Interviewer: The target is the endolytic peptidoglycan transglycosylase RlpA from Pseudomonadota: MATHRVLLWGVLMPALWLAGCATRAPVPVPAVPPAAERTDPREIERGIGSWYGDGFQGRKTASGETFDPNALTAAHRTLPFGTLVRVRNPANGQEVVVRINDRGPHIGGRVIDLSRAAATRIGLLRAGVAPVILLRD

The starting design is a 68-residue minibinder: SEAEARAEQLRILRRELRTRQRALEVLESEYRHGLLRPGRYRDAAHQIEFLRIHIEDFRERIREVEAA

Predicted starting complex, target first:
Amino acid sequence: MATHRVLLWGVLMPALWLAGCATRAPVPVPAVPPAAERTDPREIERGIGSWYGDGFQGRKTASGETFDPNALTAAHRTLPFGTLVRVRNPANGQEVVVRINDRGPHIGGRVIDLSRAAATRIGLLRAGVAPVILLRD
Amino acid sequence: SEAEARAEQLRILRRELRTRQRALEVLESEYRHGLLRPGRYRDAAHQIEFLRIHIEDFRERIREVEAA
């Protein structure tokens, strides 16, 4: 059972899928040098983020709160409930601070599920899923 | 173009849907066949419910993108 760090480095190249589908690749290209992102001492985790859909309306989160799509909250597998996490979308540089109040996602490579409000603030809503960086607030 | 961006968005959403469908299939099978440790059944039941809701949510997002 391999629960340790698995490098996904070789897989990132297929995300570029160049010739057949995207002529001007909607590669989120921060003009930002990668080194600047790597040197942020607040970084907790990177991965794919998504957001809660309407089917979760009115259900309780793992913390016992009723899910509110307008609150700035998120699910994380292990961070304590109440933890404030800064979520950055590296494609556009936008950030939002969320409070952890739920558990999940339980799929490898996916690191956070955001409320609708939080996803809206970092331009993730329309994409459905996107790379994100989690930072200590 | 907008059409190309939409096609890429649908491809990504459909991949995420299939990933969750596969995860649900495996977990439901393990749950049904008693292949989980005794203390893990409540956690698994919660995760199964979450996966079912997410799967329907991704189906809905796909329909919305297709209709736009």
């Amino acid at each position: 059972m391999a629960t340790h760090r698995v490098l996904l480095w070789g897989v990132l190249m297929p995300a570029l899928w160049l010739a057949g589908c995207a002529t001007r690749a909607p590669v989120p290209v921060p003009a930002v040098p990668p080194a600047a992102e790597r040197t942020d001492p607040r970084e907790i985790e990177r991965g794919i983020g998504s957001w809660y859909g309407d089917g979760f309306q009115g259900r309780k989160t793992a913390s016992g709160e009723t899910f509110d799509p307008n609150a700035l909250t998120a699910a994380h597998r292990t961070l304590p409930f109440g933890t404030l996490v800064r979520v950055r979308n590296p494609a556009n540089g936008q950030e939002v601070v969320v409070r952890i109040n739920d558990r999940g996602p339980h799929i490898g490579g996916r690191v956070i599920d955001l409320s609708r409000a939080a996803a809206t603030r970092i331009g993730l809503l329309r994409a459905g899923v996107a790379p994100v960086i989690l930072l200590r607030d | 173009s907008e059409a190309e961006a939409r096609a890429e968005q649908l491809r990504i959403l459909r991949r995420e849907l299939r990933t969750r469908q596969r995860a649900l299939e495996v977990l439901e099978s393990e749950y049904r066949h008693g292949l989980l440790r005794p203390g893990r059944y409540r956690d698994a039941a919660h995760q199964i419910e979450f996966l079912r809701i997410h799967i329907e949510d991704f189906r809905e997002r796909i329909r919305e993108v297709e209709a736009a």

Where do they meet?

Designer: Two binder helices lie against a site made largely of loops. The target offers hydrophobic surface at F56, I107 and V129, charges at R59, R110 and D113, and exposed backbone. All structures and binding outcomes here are computed predictions, not measurements. Each variant is compared with the parent, the best design so far.

Interviewer: Binder Q9, in the first helix, hydrogen-bonds to the backbone of target R126. Would one anticipate weaker binding from Q9Y?

Designer: Yes, far weaker binding is predicted. No reliable pose emerges, perhaps because tyrosine cannot reproduce the glutamine's bond.

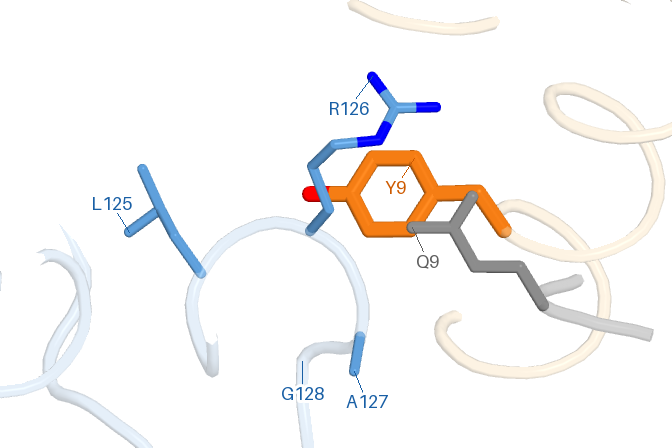
Q9Y near target R126, with the old side chain gray, the new one orange and target residues blue. Only one of the repeated predictions is pictured each time, with dashes for its possible hydrogen bonds; the discussion ignores those that don't recur across predictions.

Interviewer: Binder Q47, in the second helix, rests against target H106. Could Q47A give a tighter hold?

Designer: Yes, a tighter hold is predicted. Alanine still touches H106, and the pose shifts. The smaller side chain may let the helix settle more comfortably against that loop. This variant becomes the parent.

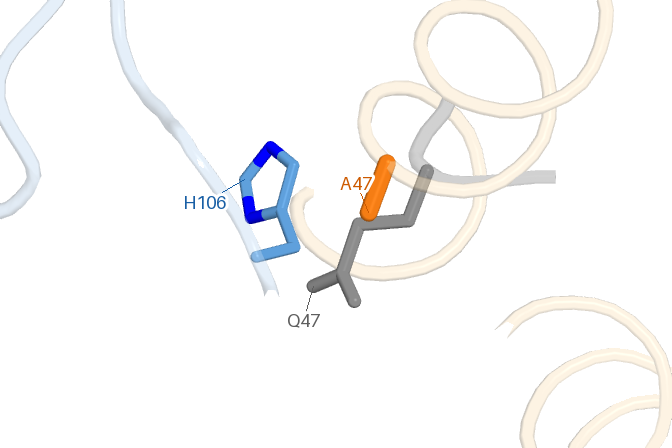
Q47A beside target H106.

Interviewer: In the first helix, binder E16 forms a salt bridge with target R110 and touches target V129. True or false: E16L would boost affinity.

Designer: False; predicted affinity falls sharply, and the binder's placement becomes uncertain. Leucine could suit valine, but it cannot pair with arginine's charge, which probably matters more.

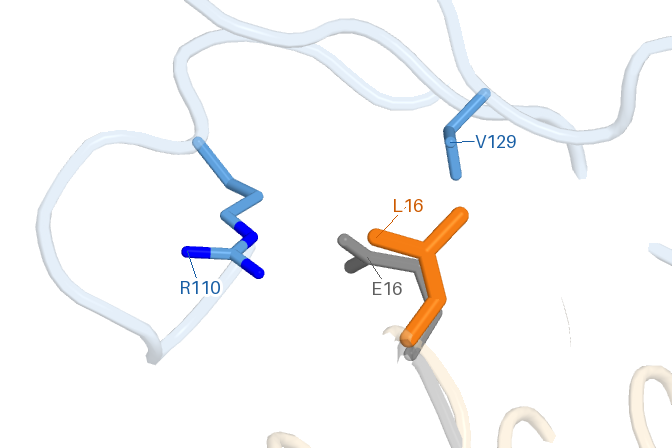
E16L laid onto the parent's pose, with target R110 and V129.

Interviewer: One turn along, binder R20 lies against target I107, close to the like charge of target R110. After R20Y, how well does it bind?

Designer: Less well, by prediction. Tyrosine keeps the I107 contact and hydrogen-bonds to R110. Binder F50 gains target P105 and binder H54 bonds to target D113, while binder F58 leaves target V129. These mostly favorable-looking changes don't readily explain the decline.

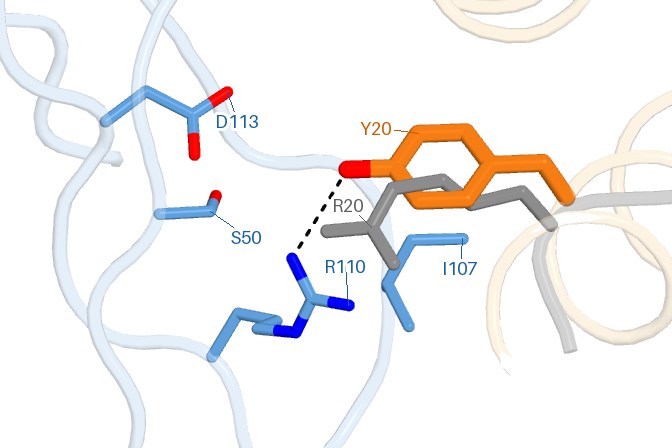
R20Y with target I107, R110 and D113.

Interviewer: In the parent's second helix, H54 hydrogen-bonds to the backbone of target W51 and touches target F56. Would one anticipate H54R binding less well?

Designer: No, better binding is expected. Arginine keeps both contacts, adding a hydrogen bond to target S50 and a salt bridge with target D113. Binder F50 also gains target G104 and P105. Arginine's reach and positive charge probably suit this polar patch. The parent is now Q47A/H54R.

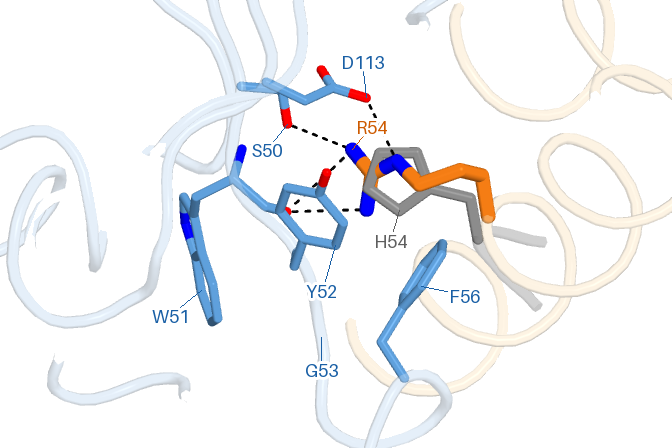
H54R among target S50, W51, F56 and D113.

Interviewer: Binder R20 still leans on target I107, near target R110. Could R20S tighten the hold?

Designer: No, the predicted hold is much looser, with no dependable pose. Serine removes the charge repulsion but is probably too short to cover I107.

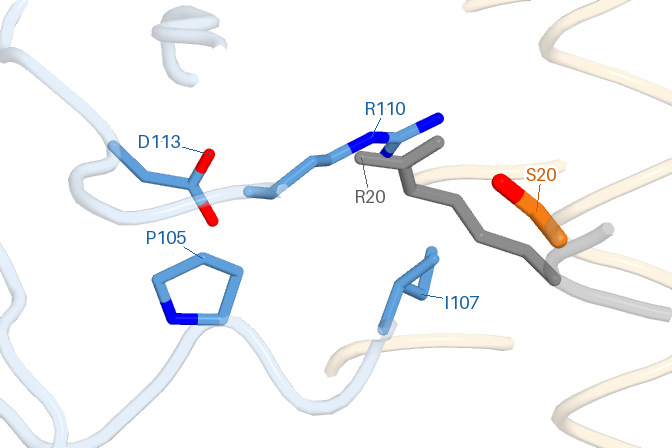
R20S near target P105, I107 and R110.

Interviewer: Binder Q9 retains its bond to the backbone of target R126. True or false: Q9Y would boost affinity in this parent.

Designer: False; computed affinity again drops steeply, and the binder cannot be placed with confidence. The gains in the second helix apparently don't compensate.

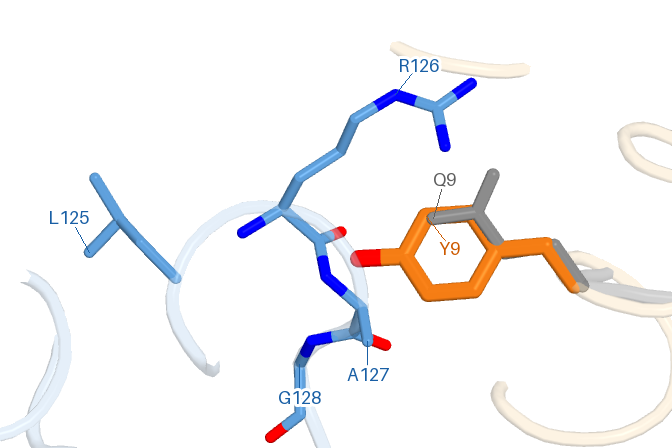
Q9Y laid onto the parent's pose, beside target L125 through G128.

Interviewer: Q9E keeps the shape of the glutamine that bonds to target R126. How well does that variant bind?

Designer: Far less well, the prediction says, and no convincing pose appears. Glutamine's amide can donate a hydrogen bond to a backbone carbonyl, whereas charged glutamate cannot, which may be the difference.

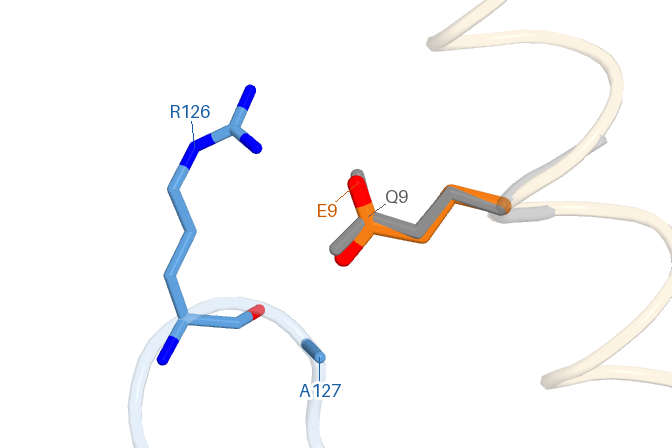
Q9E laid onto the parent's pose, with target R126 and A127.

Interviewer: Binder A47 sits against target H106. Would one anticipate weaker binding from A47K?

Designer: Yes, much weaker binding is expected. Lysine still touches H106, and binder R54 gains target Y52, but binder F50, L51 and D57 lose their packing against target H106, I107 and G53, respectively. The long side chain seems to disturb the fit along the helix.

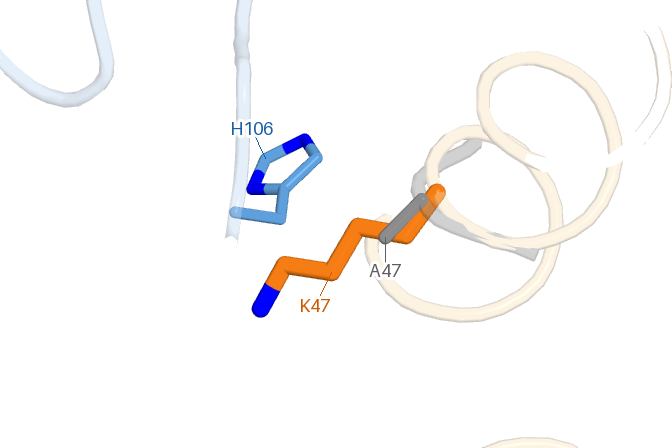
A47K beside target H106.

Interviewer: Binder R54 engages target S50, W51, F56 and D113. Could R54A give a tighter hold?

Designer: No, the modelled hold is far looser. Alanine keeps only F56. The pose shifts, binder F50 loses target G104, and binder F58 loses target V129. Arginine's polar bonds probably help position the whole binder.

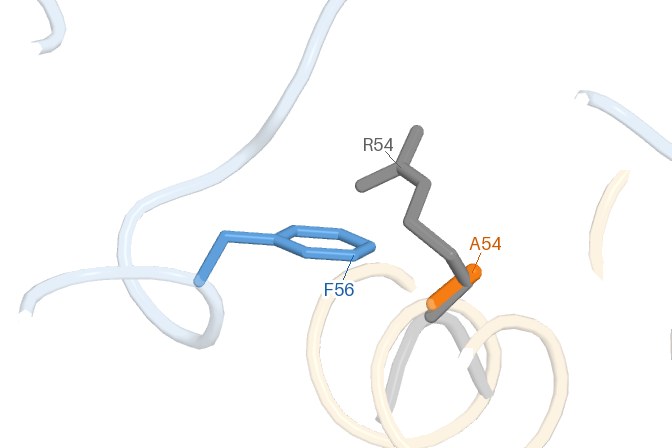
R54A near target F56, with the parent laid onto the new pose.

Interviewer: Binder E16 pairs with target R110 and contacts target V129. True or false: E16G would raise affinity.

Designer: False; predicted affinity goes far down. Glycine makes no lasting contact with the target, and the binder sits differently. Losing the salt bridge is a likely cause, and glycine may also loosen the helix.

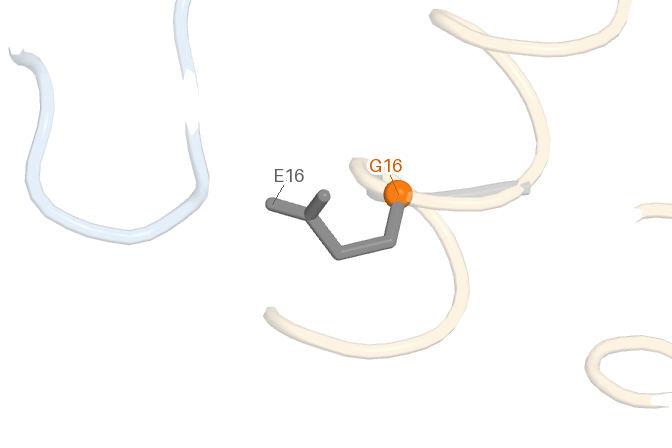
E16G, with the parent laid onto the new pose and no target residue close enough to draw.

Interviewer: R20L puts a hydrophobic side chain where arginine meets target I107. How well does the binder do then?

Designer: It is predicted to bind much less well. Leucine keeps I107, which binder A23 now touches too, and binder R15 is no longer near target R110. However, binder F50 loses target A75 and P105. Hydrophobic contact alone seems insufficient at position 20; a long side chain with a polar tip may fit better.

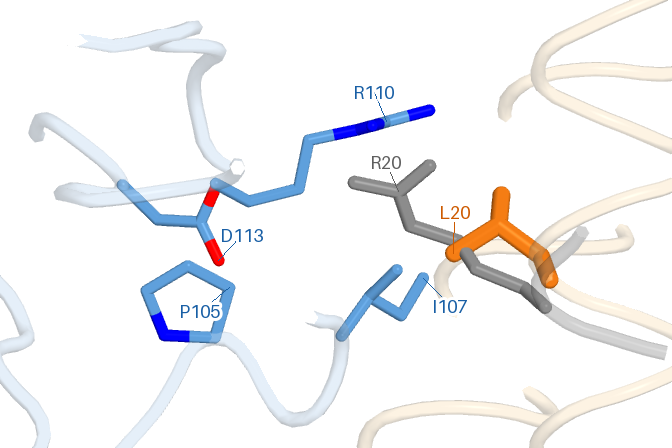
R20L near target P105, I107 and R110.

Interviewer: Binder I53, in the second helix, nestles against target G55, F56 and R59. Would one anticipate I53Q binding less well?

Designer: Yes, far weaker binding is predicted, with no trustworthy pose. A polar amide probably makes a poor cover for the F56 ring and the hydrocarbon stem of R59.

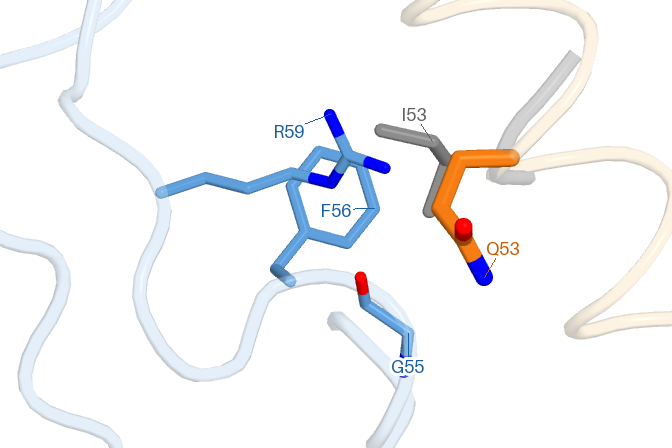
I53Q laid onto the parent's pose, with target G55, F56 and R59.

Interviewer: A47Y puts an aromatic ring where alanine touches target H106. Could that tighten the hold?

Designer: No, a much looser hold is expected, and the binder finds no clear placement. Since glutamine and lysine also trail alanine, limited room is the likely explanation.

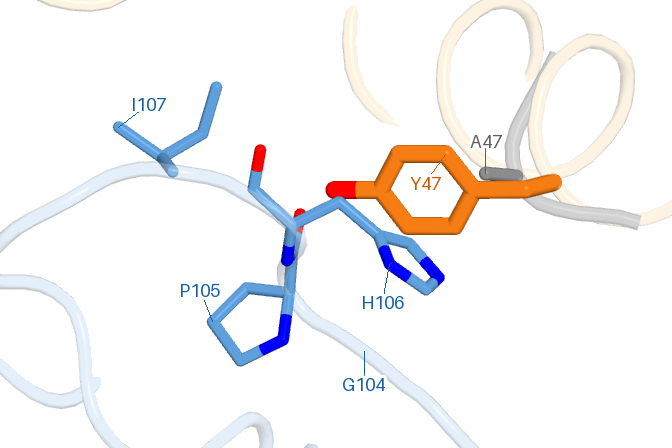
A47Y laid onto the parent's pose, beside target G104 through I107.

Interviewer: Q9F replaces the glutamine bonded to the backbone of target R126. True or false: it would boost affinity.

Designer: False; computed affinity falls a long way, leaving the pose uncertain. Phenylalanine's side chain cannot make that bond. Together with tyrosine and glutamate, it suggests a need for a donor of glutamine's size and shape.

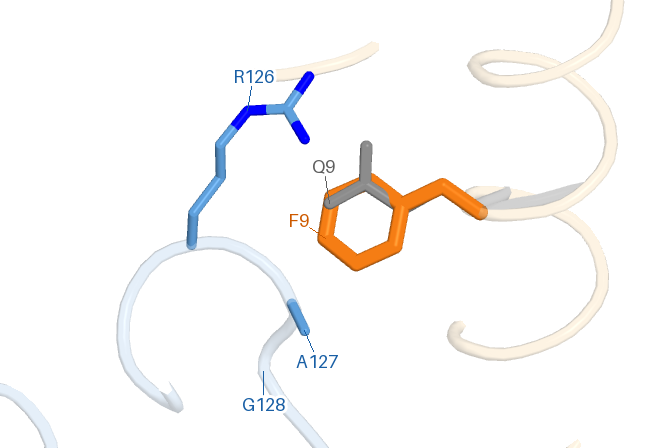
Q9F laid onto the parent's pose, with target R126, A127 and G128.

Interviewer: E16Q keeps the size of the glutamate that meets target R110 and V129. How well does this variant bind?

Designer: Far less well, by prediction, and without a reliable pose. Glutamine, leucine and glycine all lack the negative charge, which points to the salt bridge as this position's main contribution.

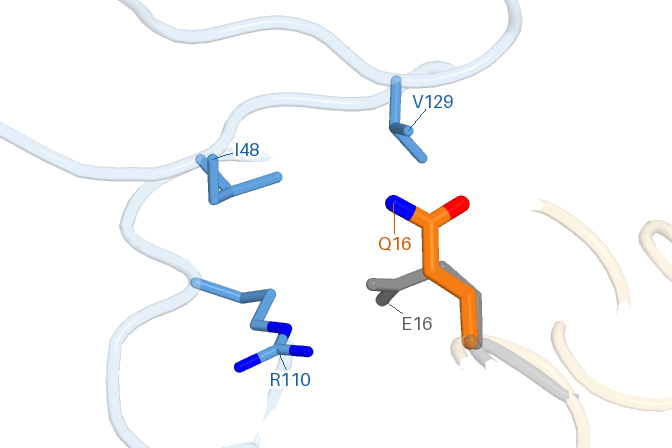
E16Q laid onto the parent's pose, with target I48, R110 and V129.

Interviewer: Which design comes out best overall?

Designer: Q47A/H54R, which has a confidently modelled interface and is predicted to bind far better than the start: SEAEARAEQLRILRRELRTRQRALEVLESEYRHGLLRPGRYRDAAHAIEFLRIRIEDFRERIREVEAA

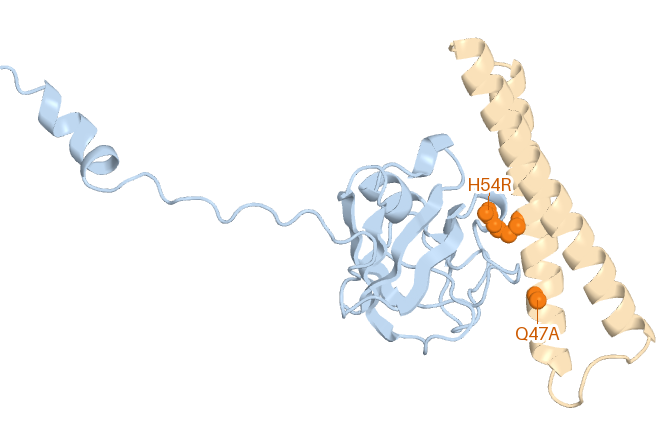
The final complex, with the target pale blue, the binder pale orange and the Q47A/H54R side chains as orange spheres.

Interviewer: What does this target want from a binder?

Designer: On the binder's first helix, the predictions favor glutamine at 9 for the backbone of target R126, a negative charge at 16 for target R110, and arginine at 20 over target I107, despite the nearby like charge. On the second, they favor small alanine at 47 against target H106, hydrophobic isoleucine at 53 against target F56, and arginine at 54 to link target S50, W51 and D113.

Binder F50 also packs broadly around target F56 and P105, binder E49 pairs with target R59, and binder D57 and R61 bond to target backbone, though no variant tests those positions.

The predictions disfavor bulk at 47, aromatic or acidic replacements at 9, a neutral residue at 16, a polar amide at 53, and shorter side chains in place of the arginines at 20 and 54.